User: The target is a DUF7673 family protein from Gammaproteobacteria, possibly just one domain.

Target sequence: MKPLTATAALASVLAATDEAETARAHAYQQGMPALIRLLDVARRHSGQSAVVGRFLLGLYNGPENPFDLTSLRALDHSLLEDCLLLLRMDNQPAREIHEYLSNGSVLFAELHQAYGQGGAQ

Starting minibinder: SEEEAEKLLAEVKRLFAKERATQDELYEASKSRKGGNAENETFAEASQARLKYRREILRLLKAFFAQ

Model: All structures and binding outcomes here are predictions from modelled interfaces, not measurements.

User: The first candidate is p.Val12Trp/p.Arg50His. Binder Val12 grazes target Leu10 and Val13, while Arg50 hydrogen-bonds to target Pro93's backbone, near the like-charged Arg24. What happens?

Model: It scores below the starting design, which remains the reference. Trp12 rests against target Val13, but His50 has no lasting contact. Binder Phe16 also leaves Val13, and Arg33 loses its salt bridge to target Glu96. These losses probably outweigh the gain.

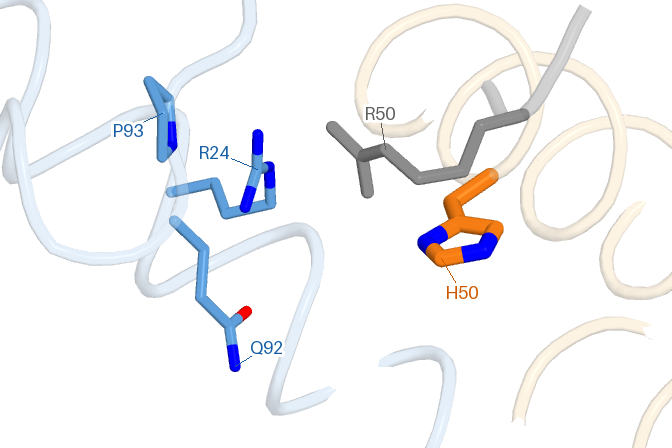
The p.Arg50His site with target Arg24, Gln92 and Pro93; old side chains are gray, new ones orange and target residues blue. Dashes in these pictures mark polar contacts in a single prediction; a bond that most other predictions lack is treated as absent in the text.

User: What about p.Ala5Arg/p.Phe64Met? Ala5 sits against target Ala6 and Thr7, and Phe64 against Leu10.

Model: The modelled interaction gets much weaker. Met64 still meets target Leu10 and Arg5 hydrogen-bonds to Thr7, but binder Glu2 loses Ala6 and Thr7. Arginine may crowd this corner, or methionine may replace the ring poorly.

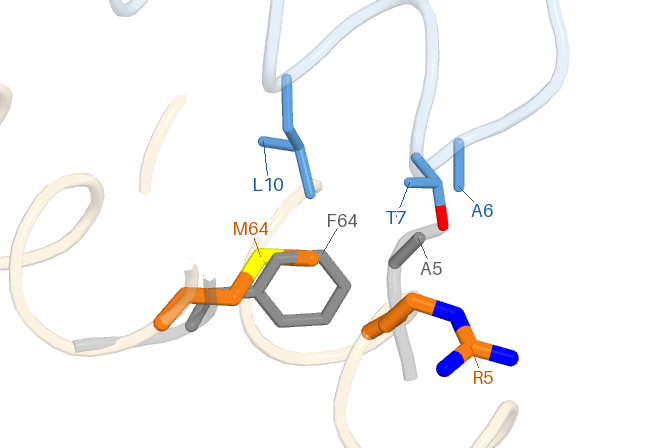
Mutations p.Ala5Arg/p.Phe64Met beside target Ala6, Thr7 and Leu10.

User: And p.Arg50Gln/p.Phe64Val, at the residues touching target Pro93 and Leu10?

Model: This scores far below the reference. No reliable binding arrangement emerges, so contacts cannot explain the drop.

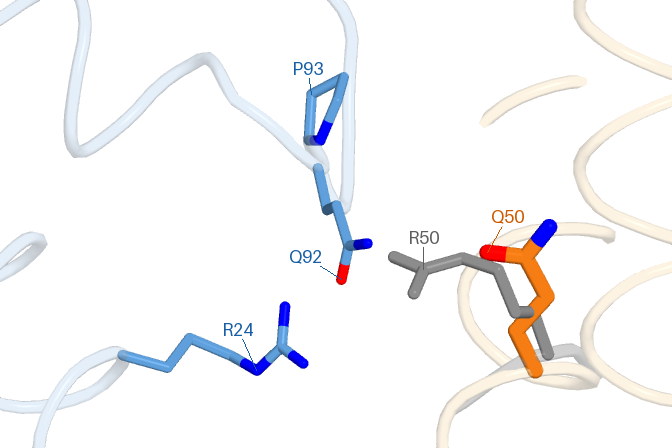
Mutation p.Arg50Gln, overlaid on the reference pose, near target Arg24, Gln92 and Pro93.

User: Neither Asn40 nor Ala44, in the binder's second helix, consistently touches the target. How does p.Asn40Arg/p.Ala44Leu fare?

Model: It is expected to be a stronger binder and becomes the reference. Leu44 lies against target Pro93, Arg95 and Glu96, and Arg40 reaches Asn61. Binder Gly35 and Gln48 gain hydrogen bonds, although Arg33's salt bridge goes. Leucine plausibly covers loop surface that alanine cannot reach.

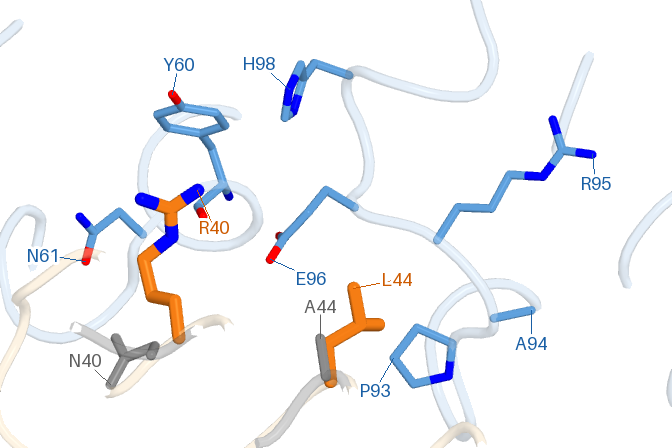
Mutations p.Asn40Arg/p.Ala44Leu in the new pose, with target Tyr60, Asn61 and Pro93 through Glu96.

User: Next is p.Thr22Ser/p.Leu51Val/p.Leu58His. Thr22 has no regular partner, Leu51 touches target Arg24, Gln92 and Ala94, and Leu58 touches Thr17, Asp18 and Glu21.

Model: The modelled interaction gets stronger, and all three carry forward. His58 keeps leucine's neighbours and hydrogen-bonds to target Asp18, which loses its salt bridge with binder Lys62. Val51 retains Arg24 and Gln92, and Ser22 stays uninvolved. Histidine may suit this acidic patch better, though its contribution is not isolated.

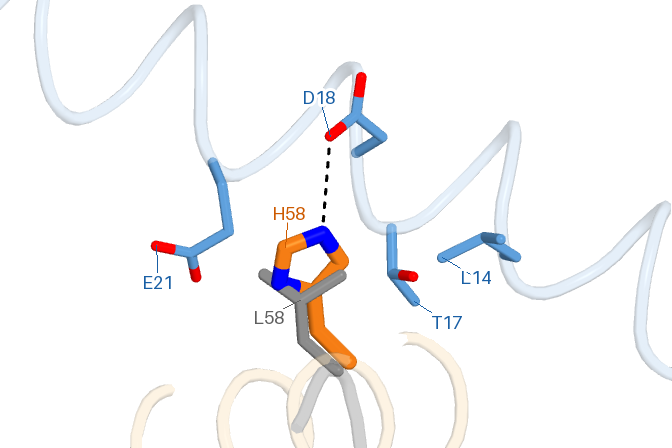
Mutation p.Leu58His among target Leu14, Thr17, Asp18 and Glu21.

User: Leu8 and Phe64 both lean on target Leu10. What does p.Leu8Ile/p.Phe64His do?

Model: It scores about level, so the reference stays. Ile8 holds the contact, His64 only brushes it, and binder Val12 now joins in. Neighbouring side chains may share the job of covering Leu10.

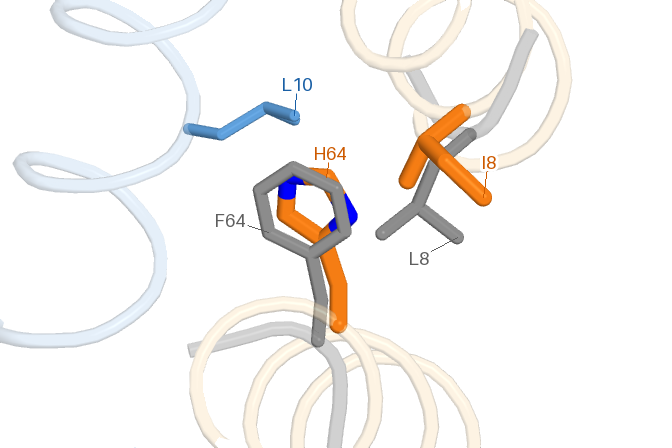
Mutations p.Leu8Ile/p.Phe64His around target Leu10.

User: How about p.Lys34Met/p.Phe65Trp? Lys34 skims target Pro63, and Phe65 covers Thr7, Leu10, Ala11 and Leu14.

Model: A much weaker binder is expected. Trp65 misses target Thr7, and Met34 still only skims Pro63. Binder Arg33, Gly35 and Arg40 lose their contacts with target Pro63, Asn61 and Tyr60, respectively. The larger ring may fit poorly, or the loop mutation may unsettle its neighbours.

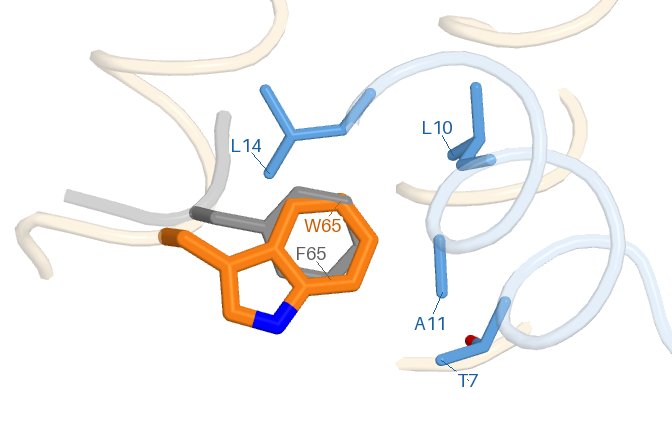
Mutation p.Phe65Trp against target Thr7, Leu10, Ala11 and Leu14.

User: Then p.Leu61Phe/p.Phe65Asn? Binder Leu61 contacts target Leu10, Val13 and Leu14, sharing both leucines with Phe65.

Model: It scores far below the reference, with no dependable pose. Added bulk at 61 or a small polar group at 65 could each spoil the fit to this hydrophobic patch.

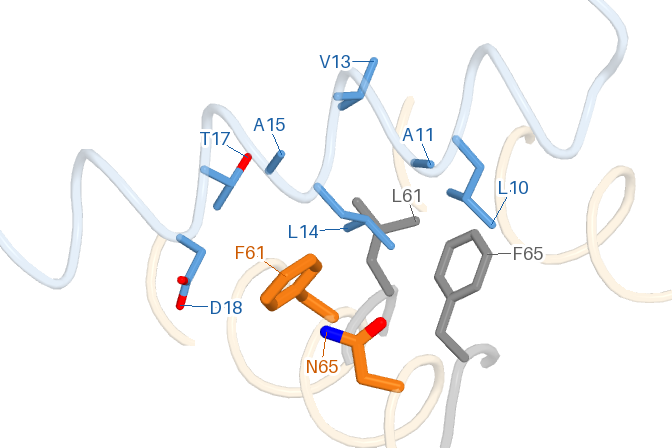
Mutations p.Leu61Phe/p.Phe65Asn near target Leu10, Val13 and Leu14.

User: And p.Ala29Val/p.Leu61Val? Ala29 lacks a steady contact, and Leu61 sits on that same patch.

Model: This scores above the reference and replaces it. Val61 keeps target Leu10 and Leu14 but releases Val13, while Val29 remains off the interface. The smaller residue at 61 might ease the fit, but no added contact explains the gain.

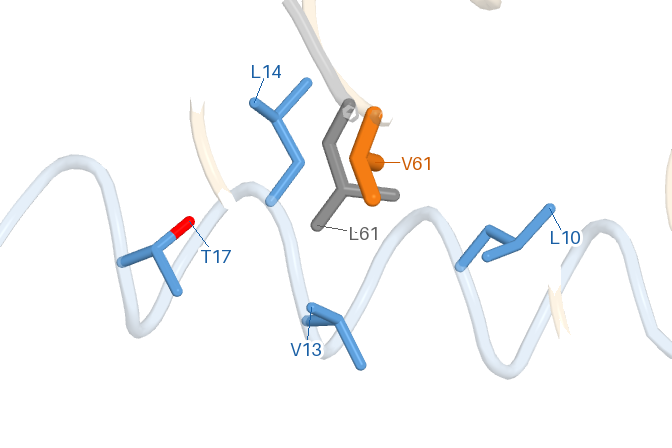
Mutation p.Leu61Val with target Leu10, Val13, Leu14 and Thr17.

User: What of p.Glu6Arg/p.Phe65Tyr? Binder Glu6 touches target Ala6, and Phe65 still spans Thr7, Leu10, Ala11 and Leu14.

Model: The modelled interaction is essentially unchanged, and neither mutation is kept. Arg6 still meets target Ala6. Tyr65 covers Leu10, Ala11 and Leu14 and hydrogen-bonds to the backbone of Thr7 and Ala11. Those bonds may merely repay the cost of taking its hydroxyl out of water.

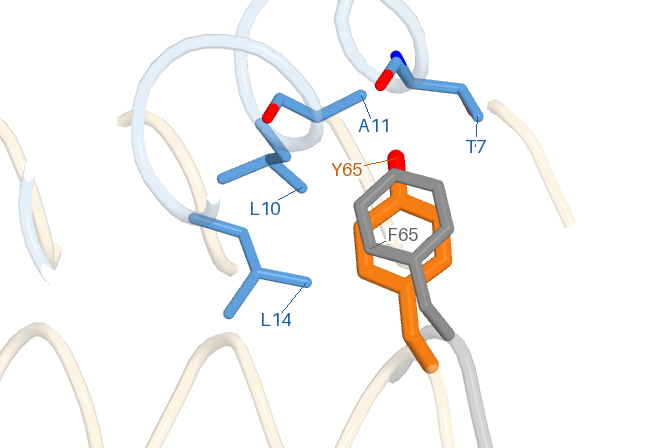
Mutation p.Phe65Tyr beside target Thr7, Leu10, Ala11 and Leu14.

User: Consider p.Gly36Ser/p.Arg40Asn/p.Arg50Ala. Arg40 now lies against target Tyr60 and hydrogen-bonds to its backbone, while Gly36 and Arg50 hold no stable contacts.

Model: Predicted binding gets stronger, making this the reference. Asn40 only grazes target Asn61 and Glu96, Ser36 and Ala50 engage nothing, and binder Arg54 gains a salt bridge with target Glu21. Removing Arg50 may relieve repulsion near target Arg24. Arg40 appears dispensable, which points to Leu44 for the earlier gain.

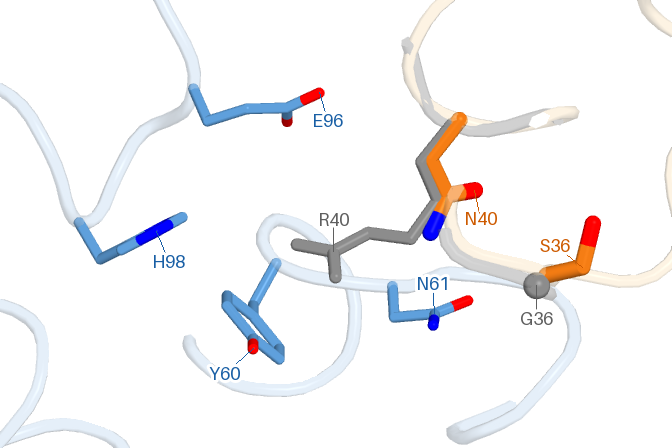
Mutations p.Gly36Ser/p.Arg40Asn near target Tyr60, Asn61, Glu96 and His98.

User: Now p.Leu9Phe/p.Val51Lys/p.Phe64Ile. Leu9 nestles against target Ala6, Ala9 and Leu10, Val51 against Arg24 and Gln92, and Phe64 against Leu10.

Model: The candidate scores far below the reference and yields no trustworthy pose. Phe9 could be too bulky, Lys51 could repel target Arg24, or Ile64 could cover Leu10 poorly; these effects cannot be separated.

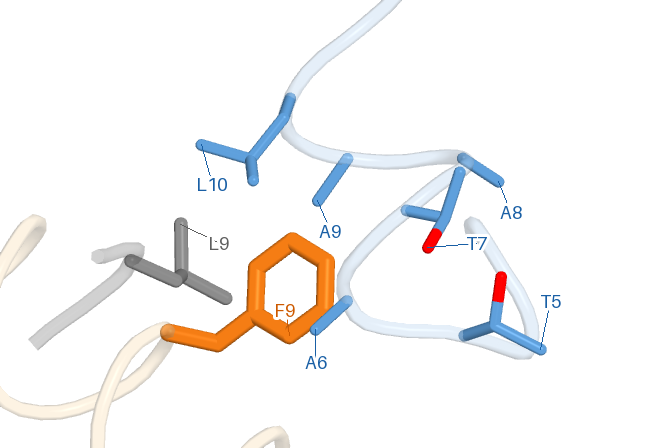
Mutation p.Leu9Phe, overlaid on the reference pose, beside target Thr5 through Leu10.

User: What follows from p.Ser47Ala/p.Arg54Gly/p.Phe65Leu? Ser47 touches target Pro93, and Phe65 the hydrophobic patch. Arg54, close to target Arg24, contacts Ala20, pairs with Glu21 and hydrogen-bonds to Gln92.

Model: The modelled interaction gets weaker. Ala47 keeps target Pro93, but Gly54 merely brushes Thr17, Leu65 misses Thr7, and binder Gln48 loses its bond to Pro93. Losing arginine's contacts is a likely cost, and glycine also tends to destabilize helices.

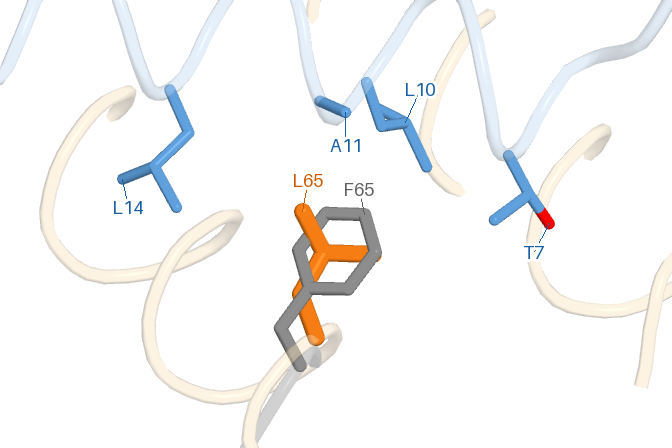
Mutation p.Phe65Leu with target Thr7, Leu10, Ala11 and Leu14.

User: Phe16 rests on target Val13, and Ser47 on Pro93. How does p.Phe16Trp/p.Ser47Trp compare?

Model: It is expected to be a far weaker binder. Both tryptophans keep those partners, and Trp47 adds target Gln92. However, binder Val51 loses Arg24 and Gln92, and Gln48 loses its Pro93 bond. Bulk at 47 may push the helix away from the target loop.

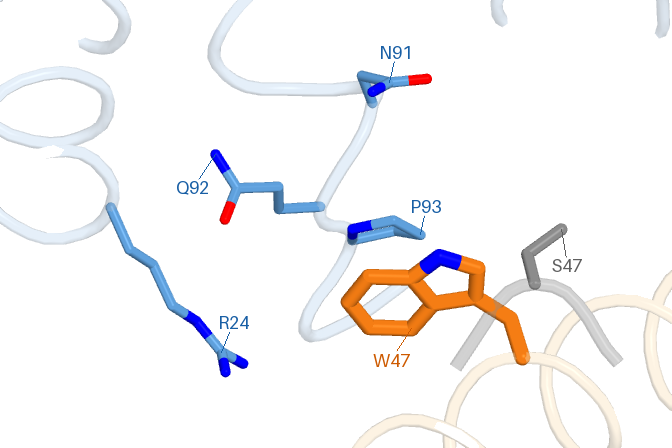
Mutation p.Ser47Trp among target Arg24, Asn91, Gln92 and Pro93.

User: And p.Leu8Phe/p.Asn40Arg/p.His58Thr? Leu8 meets target Leu10, Asn40 skims Asn61 and Glu96, and His58 sits on Thr17, Asp18 and Glu21.

Model: This scores well below the reference, a large drop with no convincing pose. Arg40 is tolerated in earlier references, so crowding by Phe8 or losing His58's bond to target Asp18 seems likelier.

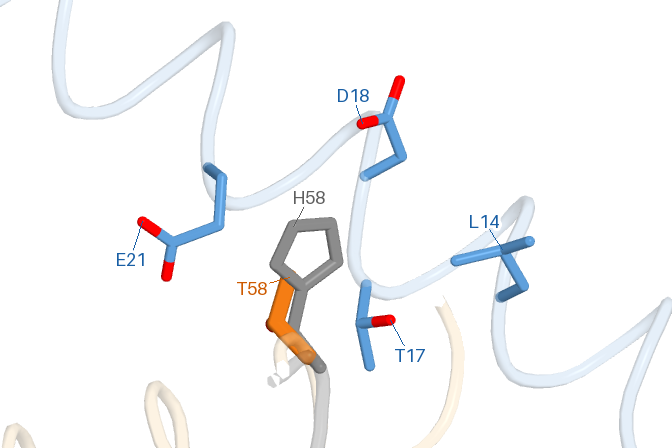
Mutation p.His58Thr, overlaid on the reference pose, near target Thr17, Asp18 and Glu21.

User: What about p.Glu2Pro/p.Val51Ile? Glu2 hydrogen-bonds to target Ala6 and Thr7, and Val51 touches Arg24 and Gln92.

Model: Predicted binding holds about steady, and the reference stands. Pro2 makes no lasting contact, Ile51 keeps only target Gln92, and binder Val12 gains Val13. Glu2's bonds, probably exposed to water, seem to add little.

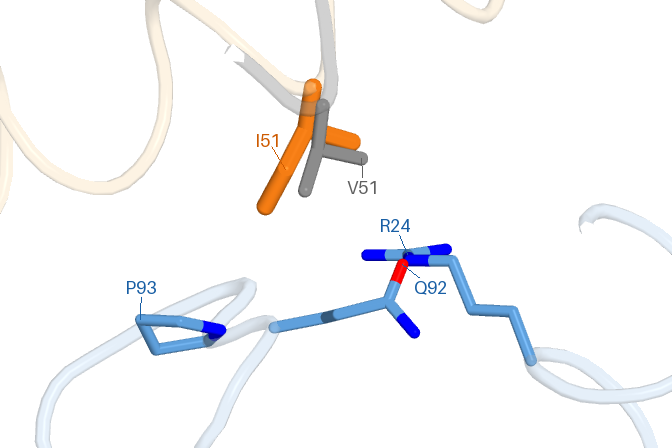
Mutation p.Val51Ile with target Arg24, Gln92 and Pro93.

User: And p.Leu44Ala/p.Phe65Leu? Leu44 covers target Pro93, Arg95 and Glu96, and Phe65 covers Thr7, Leu10, Ala11 and Leu14.

Model: A weaker binder is predicted. Ala44 reaches only target Glu96, Leu65 again misses Thr7, and binder Gln48 loses both backbone hydrogen bonds. Reduced coverage at either site could be responsible.

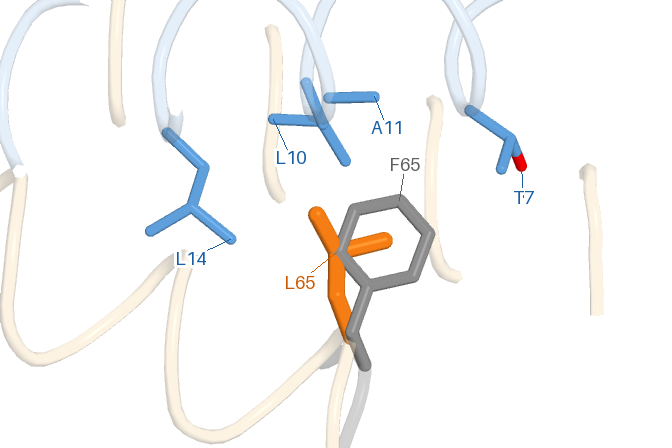
Mutation p.Phe65Leu facing target Thr7, Leu10, Ala11 and Leu14.

User: How does p.Lys34Glu/p.Gly35Pro/p.His58Leu do? Lys34 grazes target Pro63 and Glu64, Gly35's backbone hydrogen-bonds to Asn61, and His58 bonds to Asp18.

Model: It scores far below the reference, without a credible pose. Glu34 may repel target Glu64, and proline may distort the binder's loop. Leu58 cannot bond to Asp18, but the starting design docks with it, so it is unlikely to be the whole cause.

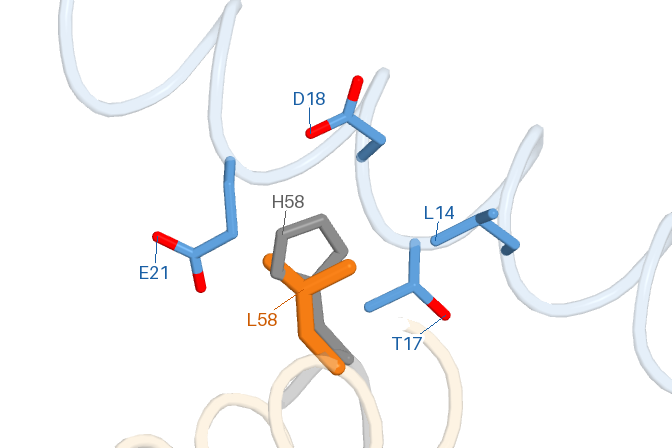
Mutation p.His58Leu beside target Leu14, Thr17, Asp18 and Glu21.

User: Which design comes out best?

Model: The current reference, which scores far above the start and has a confidently predicted interface. It carries p.Thr22Ser/p.Ala29Val/p.Gly36Ser/p.Ala44Leu/p.Arg50Ala/p.Leu51Val/p.Leu58His/p.Leu61Val.

Final sequence: SEEEAEKLLAEVKRLFAKERASQDELYEVSKSRKGSNAENETFLEASQAAVKYRREIHRLVKAFFAQ

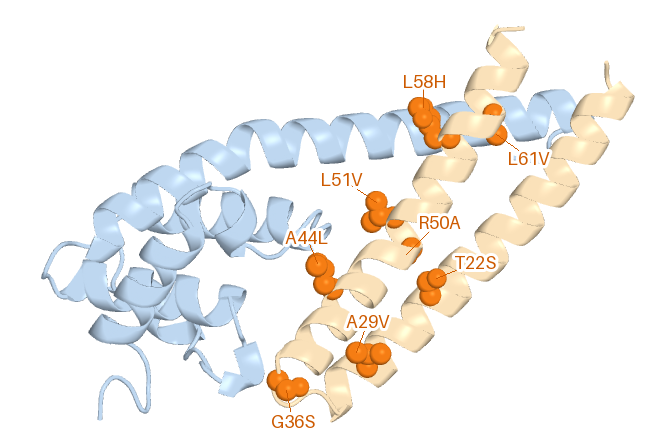
The final complex, with the target pale blue, the binder pale orange and side chains differing from the start as orange spheres.

User: What does this target want from a binder?

Model: Since mutations come in groups, individual preferences are inferences. Over the target's hydrophobic stretch from Ala6 to Leu14, the predictions favor small Ala5, aliphatic residues at binder positions 8, 9 and 61, Phe16, a ring at 64, and phenylalanine or tyrosine at 65.

At acidic target Asp18 and Glu21, they favor hydrogen-bonding or positive partners: binder His58, Arg54 and Arg55. Against the target loop from Gln92 to Glu96, they favor Leu44, a small residue at 47, Gln48 for backbone hydrogen bonds, and valine or isoleucine at 51. Binder Gly35 supplies a backbone bond to target Asn61.

The predictions argue against bulkier aromatics at the tight contacts, extra positive charge near target Arg24, proline at binder position 35, and trimming Leu44, Arg54 or Phe65.